# A nanobody against a Methanococcoides DUF1801 protein

The target, a DUF1801 domain-containing protein from Methanococcoides: MEDEKQNIFNGLRFILSSYVPPLSVKIDESRRYDIYGTKPVQIGRTKKKDMFFAFIIIQKYHVGFYFSPIYTHKDRFDDATEELLHLLKGKSCFHIKRFNAAVFEDIRQLMDKGIKIYEEEGWV

The starting nanobody: EVQLVESGGGLVQAGGSLRLFCAASGFTVSDYDLAWLRQAPGKRREWVALILSTDLIAYADSVKDRFTISRDNAKNTVSLQMNSLKPEDTAIYFCARPGVNENTLWGQGTQVTVSS

Modelled complex:
Amino acid sequence: MEDEKQNIFNGLRFILSSYVPPLSVKIDESRRYDIYGTKPVQIGRTKKKDMFFAFIIIQKYHVGFYFSPIYTHKDRFDDATEELLHLLKGKSCFHIKRFNAAVFEDIRQLMDKGIKIYEEEGWV
Amino acid sequence: EVQLVESGGGLVQAGGSLRLFCAASGFTVSDYDLAWLRQAPGKRREWVALILSTDLIAYADSVKDRFTISRDNAKNTVSLQMNSLKPEDTAIYFCARPGVNENTLWGQGTQVTVSS
Repeated sequence: MEDEKQNIFNGLRFILSSYVPPLSVKIDESRRYDIYGTKPVQIGRTKKKDMFFAFIIIQKYHVGFYFSPIYTHKDRFDDATEELLHLLKGKSCFHIKRFNAAVFEDIRQLMDKGIKIYEEEGWV
Repeated sequence: EVQLVESGGGLVQAGGSLRLFCAASGFTVSDYDLAWLRQAPGKRREWVALILSTDLIAYADSVKDRFTISRDNAKNTVSLQMNSLKPEDTAIYFCARPGVNENTLWGQGTQVTVSS
């Protein structure tokens, strides 16, 4: 299972890395990969240097894909498939247990929509 | 010096085939994950196919059943066999080795043009 989690992680890391640029990498390790927007953000009174976009992490029983746009703009994701929604645990984390090209394509489509949302917000 | 060099691009009619090659120098292709990506005019670069160092392979839906990625360890190359080509496959094709901290190693790209 560790070998399969590493294969899942490596495949997902490759997919996420194709969105750099315009995103930027903050953590890039064998078991964790974090990507962020590049522009300053103001949310209410809070100012941030940049906005978190996504990260992937190898966990005990799965690879976690944490995806900020599905939390920040939930109504933009009403068309998600039942299979994709089944992977979603909590507000923004997908639990991935198998190396699966269909799941990778679903995540690529999430990434395309998420990057468009961040472009519209001026966060990249 | 570490390099990737793509070749095999060209003009082909719809329904035709091309084979792209990616020659690696300075590292052994079987030790790394490698991929093909493409960029059409006015579009974001998109992944096409990947081959992990463990020999697991994944394809984007748009090319599944038409494209085949493979590795030739003796020649230190990765190739992409492209069959049943469509005008929407027209793009610059890049070979890549994912890297650390935005240090992905890219080839120069090779143009594929599919006429209708």

The site centred on a target helix bearing N7, N10, R13 and F14, flanked by loop residues such as F99, a helix bearing F104 and R108, and the strand residue D28. The nanobody met it with its three complementarity-determining regions (CDRs) and part of its framework. Numbering is sequential along each chain, not by antibody convention.

All structures and effects on binding here are a model's plausible estimates, not measurements. Each trial mutated the parent, the best nanobody so far.

## 1. L56K

CDR2 residue L56 lay against target N7 and F99. With L56K introduced, predicted affinity rose, and the variant became the parent. Lysine kept both contacts. Its hydrocarbon stem presumably stood in for leucine while bringing a positive charge near target E4.

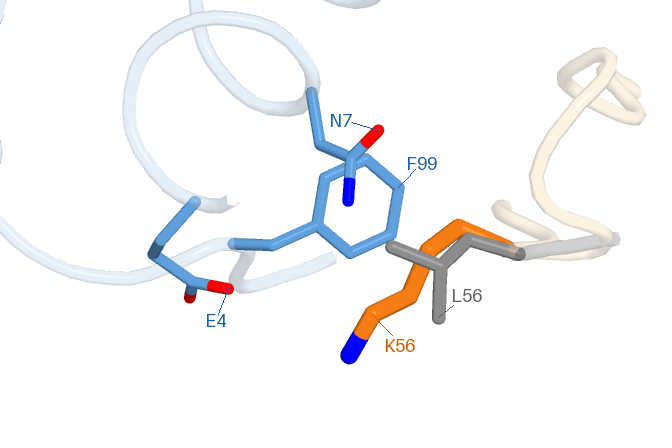
L56K beside target E4, N7 and F99, with the old side chain gray, the new one orange and target residues blue. Dashes in these pictures mark polar contacts in a single prediction; the discussion ignores those that don't recur across predictions.

## 2. D33N

D33, in CDR1, only grazed target N10. The D33N variant was predicted to bind worse. It could not be placed reliably on the target, and so marginal an original contact does not explain why.

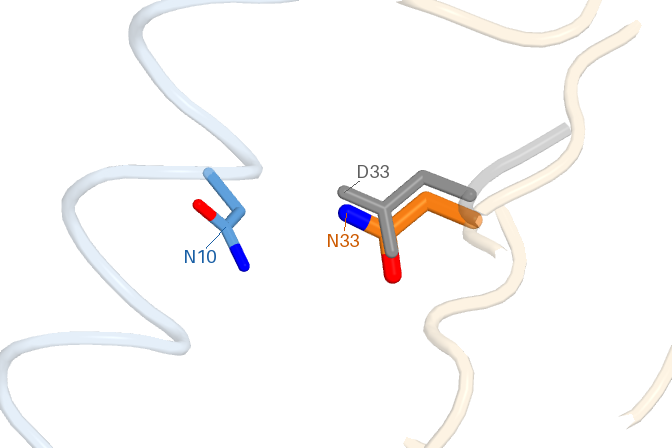
D33N beside target N10.

## 3. T54I and N101Y

CDR2 residue T54 hydrogen-bonded to target N7, and CDR3 residue N101 made a backbone hydrogen bond with target D28. Under T54I and N101Y, the modelled interaction was strongly disfavoured. No dependable pose emerged. Isoleucine lacks threonine's hydroxyl and tyrosine adds bulk, so either could have been responsible.

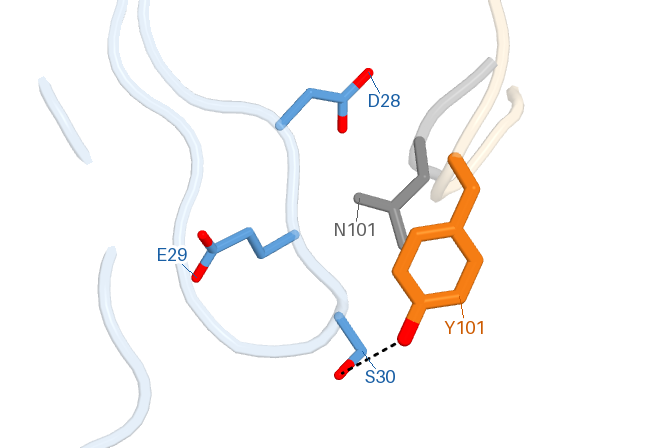
N101Y beside target D28, E29 and S30.

## 4. L50K

L50, in CDR2, rested on target G11 and F14. Against the target, the L50K variant performed far worse than the parent in the prediction. Its placement was uncertain. Burying a charge against this nonpolar patch would probably cost hydration with nothing in return.

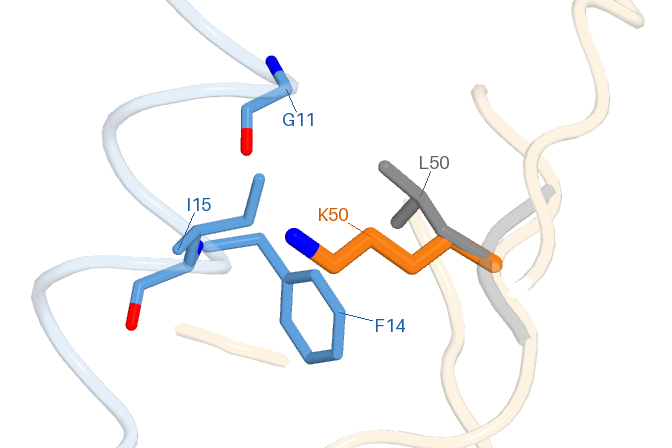
L50K laid onto the parent's pose, with target G11, F14 and I15.

## 5. L52D

CDR2 residue L52 nestled against target N7, N10 and F99. The predicted grip of the L52D variant loosened sharply. The model found no convincing arrangement, perhaps because a short, charged side chain could not replace leucine against the target's aromatic ring.

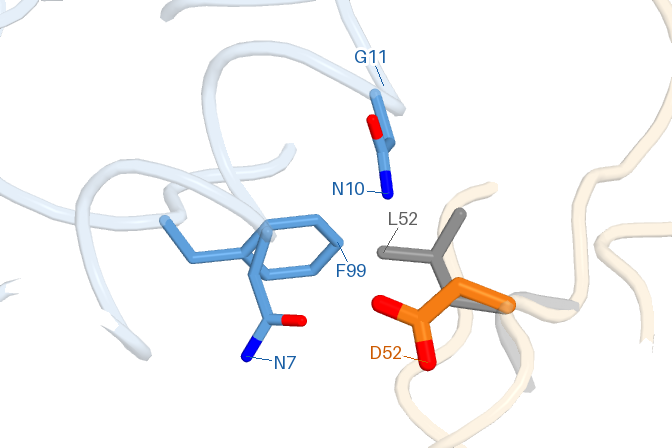
L52D laid onto the parent's pose, with target N7, N10, G11 and F99.

## 6. L50F and L52S

Together, these leucines covered target N7, N10, G11, F14 and F99. With L50F and L52S introduced, computed affinity fell. F50 reached target N10, G11 and F99 but left F14, while S52 retained only N7. Binder V100 gained contact with target D28. The larger ring apparently did not make up for the smaller neighbour, though their effects were not separated.

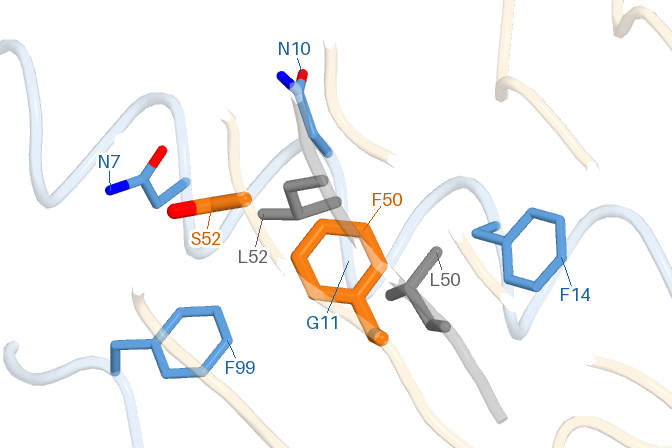
L50F and L52S with target N7, N10, G11, F14 and F99.

## 7. T54S and T104L

Binder T54 hydrogen-bonded to target N7, whereas T104, in CDR3, had no lasting partner. The variant carrying T54S and T104L was predicted to bind better and became the parent.

Serine preserved the hydrogen bond, and L104 packed against target F14 and S17. Binder L37, W47 and L50 left F14 as D33 met it, W47 reached target F104, and binder E102 gained a backbone hydrogen bond with target R13. The new hydrophobic contact is a plausible cause, but neither mutation was tested alone.

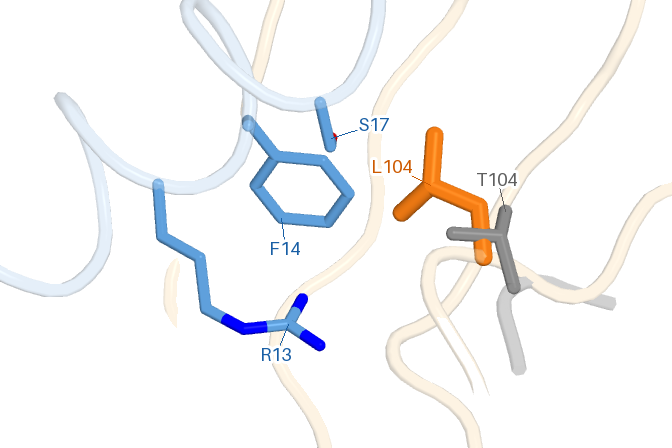
T104L beside target R13, F14 and S17.

## 8. S54G and I57V

In CDR2, S54 hydrogen-bonded to target N7 and I57 brushed target F99. Under S54G and I57V, the modelled interaction was disfavoured. Valine still skimmed F99, but glycine had no stable contact, and binder N103 lost target V20. The missing hydroxyl or a floppier loop may have outweighed the packing that binder L50 gained on target G11, F14 and F104.

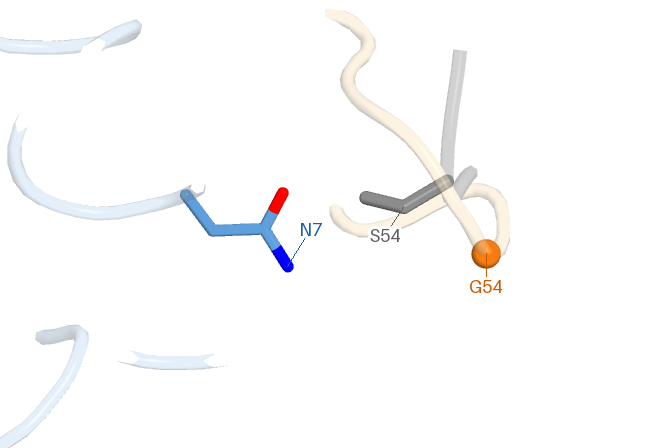
S54G beside target N7.

## 9. A35L

CDR1 residue A35 sat against target F14. The A35L variant was computed to perform worse than the parent. Leucine still touched F14, but the backbone hydrogen bond between binder E102 and target R13 disappeared, suggesting that extra bulk disturbed the fit.

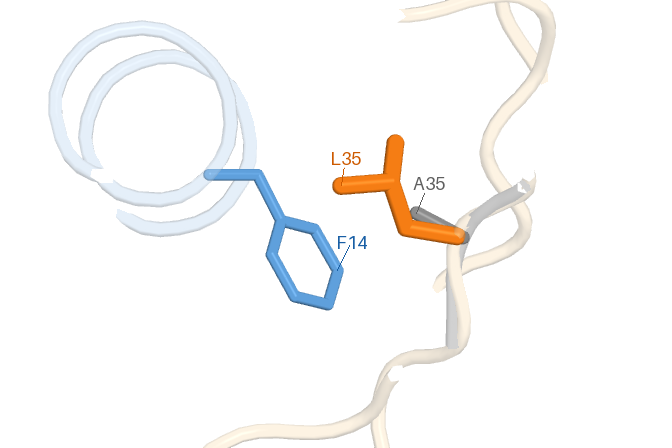
A35L beside target F14.

## 10. L52I

Binder L52 still contacted target N7, N10 and F99. The modelled grip of the L52I variant loosened. Isoleucine lost N10, although binder L50 gained target F14 and F104, and binder A58 gained target A101. Since the isomers differ in branching, shape seemed to matter as well as hydrophobicity.

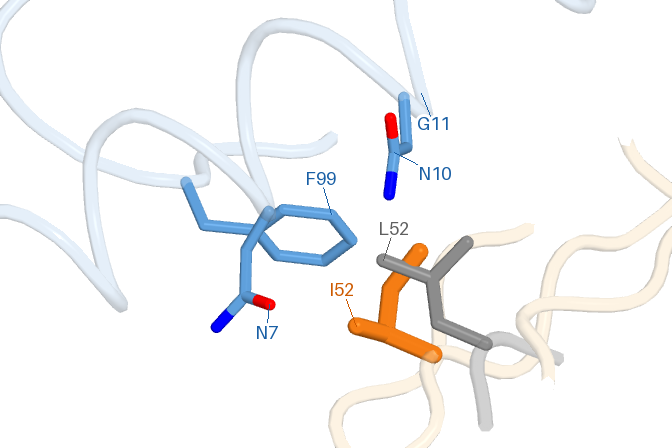
L52I with target N7, N10, G11 and F99.

## 11. K56T

Binder K56 lay along target N7 and F99. With K56T introduced, predicted affinity fell steeply. Threonine kept F99 and even hydrogen-bonded to N7, but binder A58 lost target F104, and binder E102 lost its backbone bond with target R13. A new hydrogen bond apparently could not replace lysine's reach and charge.

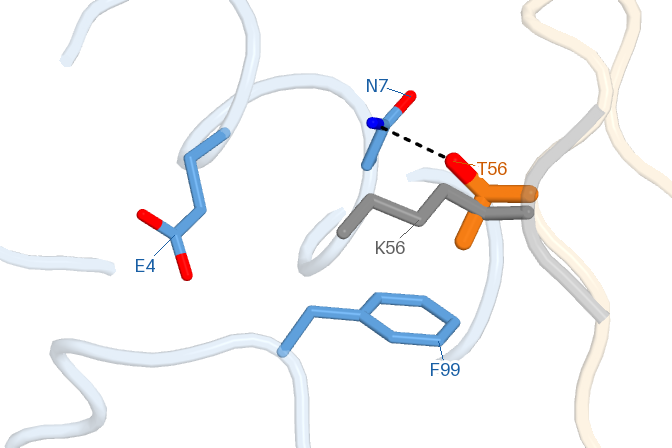
K56T with target E4, N7 and F99.

## 12. D33G, L34A and L52Y

Binder D33 now hydrogen-bonded to target N10 and touched F14, which binder L34 barely reached. Binder L52 met target N7, N10 and F99. The triple variant was expected to bind far worse. Its pose was unresolved. Lost CDR1 side chains, crowding by tyrosine, or both could have been the cause.

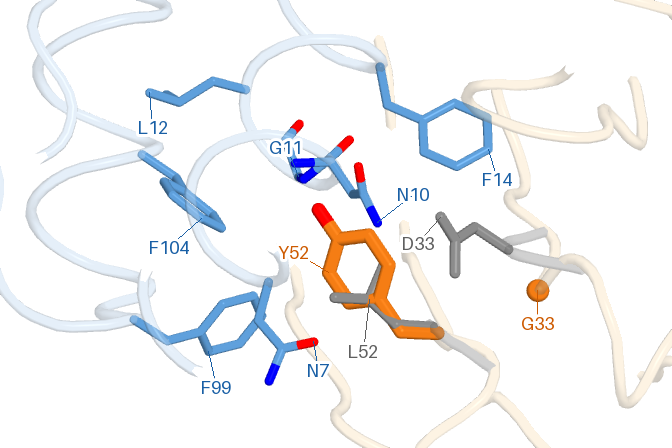
L52Y and D33G laid onto the parent's pose, with target N7, N10, G11, L12, F14, F99 and F104.

## 13. D33I, E102D and N103S

Binder D33 engaged target N10 and F14. In CDR3, E102 made its backbone bond with target R13, and N103 touched target V20. Under D33I, E102D and N103S, the predicted interaction was strongly favoured, and this variant became the parent.

I33 packed against N10 and F14, D102 kept the backbone bond, and S103 lightly touched target R13 and D28. Framework residue R44 traded target I115 and a salt bridge with E119 for S18 and a salt bridge with D112. Binder L50 gained target G11, while binder S54 lost its bond to target N7. A nonpolar neighbour probably suited F14, but the gain cannot be assigned to any single mutation.

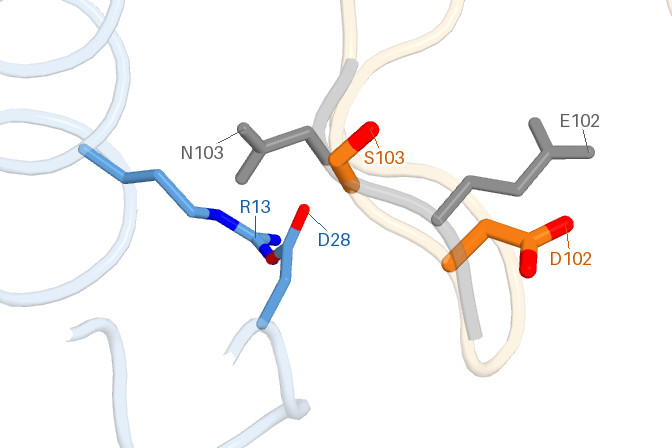
N103S and E102D with target R13 and D28, the old binder laid onto the new pose.

## 14. P98Q

CDR3 residue P98 leaned on target N10. In the model, the P98Q variant performed far worse than the parent. Glutamine contacted target F14 instead, and binder R44 reverted from target S18 and D112 to I115 and E119. Proline's rigid ring may have shaped the loop that set the binder's position.

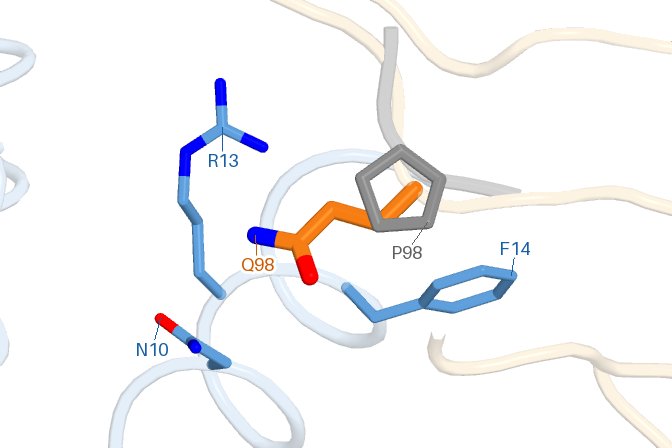
P98Q with target N10, R13 and F14, the old binder laid onto the new pose.

## 15. I33N, A35W and L50Y

Binder I33 touched target N10 and F14, A35 touched F14, and L50 touched target G11 and F104. The triple variant's predicted grip loosened greatly. No trustworthy complex formed. The large rings may have crowded the helix while asparagine removed nonpolar packing, but their shares are unknown.

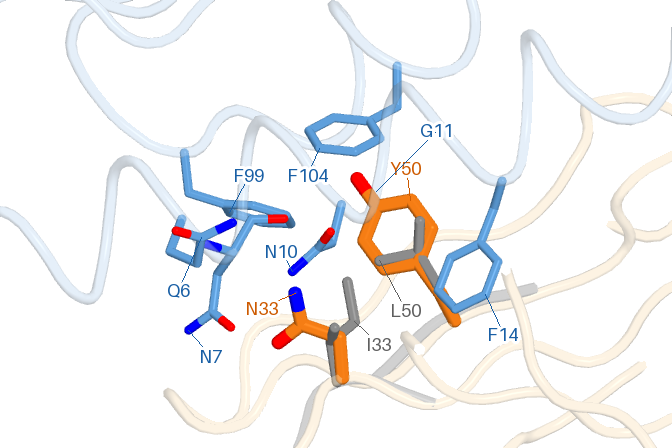
L50Y and I33N laid onto the parent's pose, with target Q6, N7, N10, G11, F14, F99 and F104.

## 16. N101G

Binder N101 no longer had a consistent target partner. With N101G introduced, predicted affinity held roughly steady, and the parent was retained. Glycine only grazed target D28 and S30, suggesting that the asparagine side chain had contributed little.

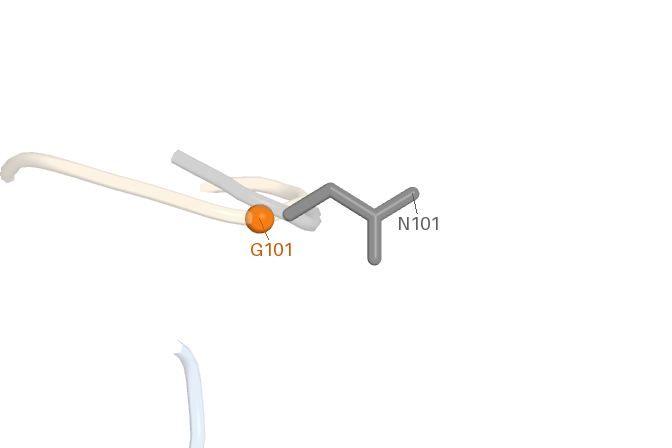
Close-up of N101G, with no target residue near enough to be drawn.

## What this target wants from a binder

The best design came from trial 13 and was predicted to bind far better than the start, with a confidently modelled interface. It carried D33I, T54S, L56K, E102D, N103S and T104L.

The final nanobody: EVQLVESGGGLVQAGGSLRLFCAASGFTVSDYILAWLRQAPGKRREWVALILSSDKIAYADSVKDRFTISRDNAKNTVSLQMNSLKPEDTAIYFCARPGVNDSLLWGQGTQVTVSS

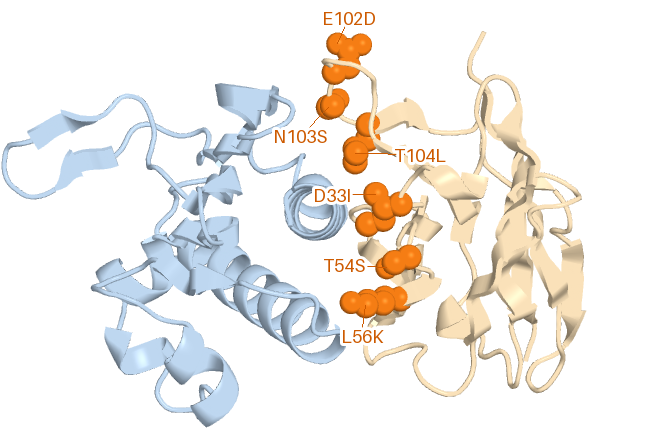
The final complex, with the target pale blue, the binder pale orange and the changed side chains as orange spheres.

The predictions favoured close-fitting nonpolar side chains around target F14, supplied by binder I33, A35, A96 and L104. They favoured leucine at binder position 50, over target G11 and F104, and at 52, against target N7 and F99. Binder W47 and A58 extended the packing on target F104, while proline at binder position 98 rested on target N10.

Polar contacts bordered this core. In the final model, binder K56 formed a salt bridge with target E4, as did binder R44 with target D112. Binder S53 hydrogen-bonded to target N7, binder D61 to target Q109, and binder D102 made a backbone bond with target R13.

The predictions argued against lysine at binder position 50, aspartate or altered branching at 52, added bulk at 35, a short side chain at 56, and loss of proline at 98. Aromatic replacements at 35, 50 and 52 and removal of the hydroxyl at 54 also fared poorly, though only in combination with other mutations. Position 101 tolerated glycine.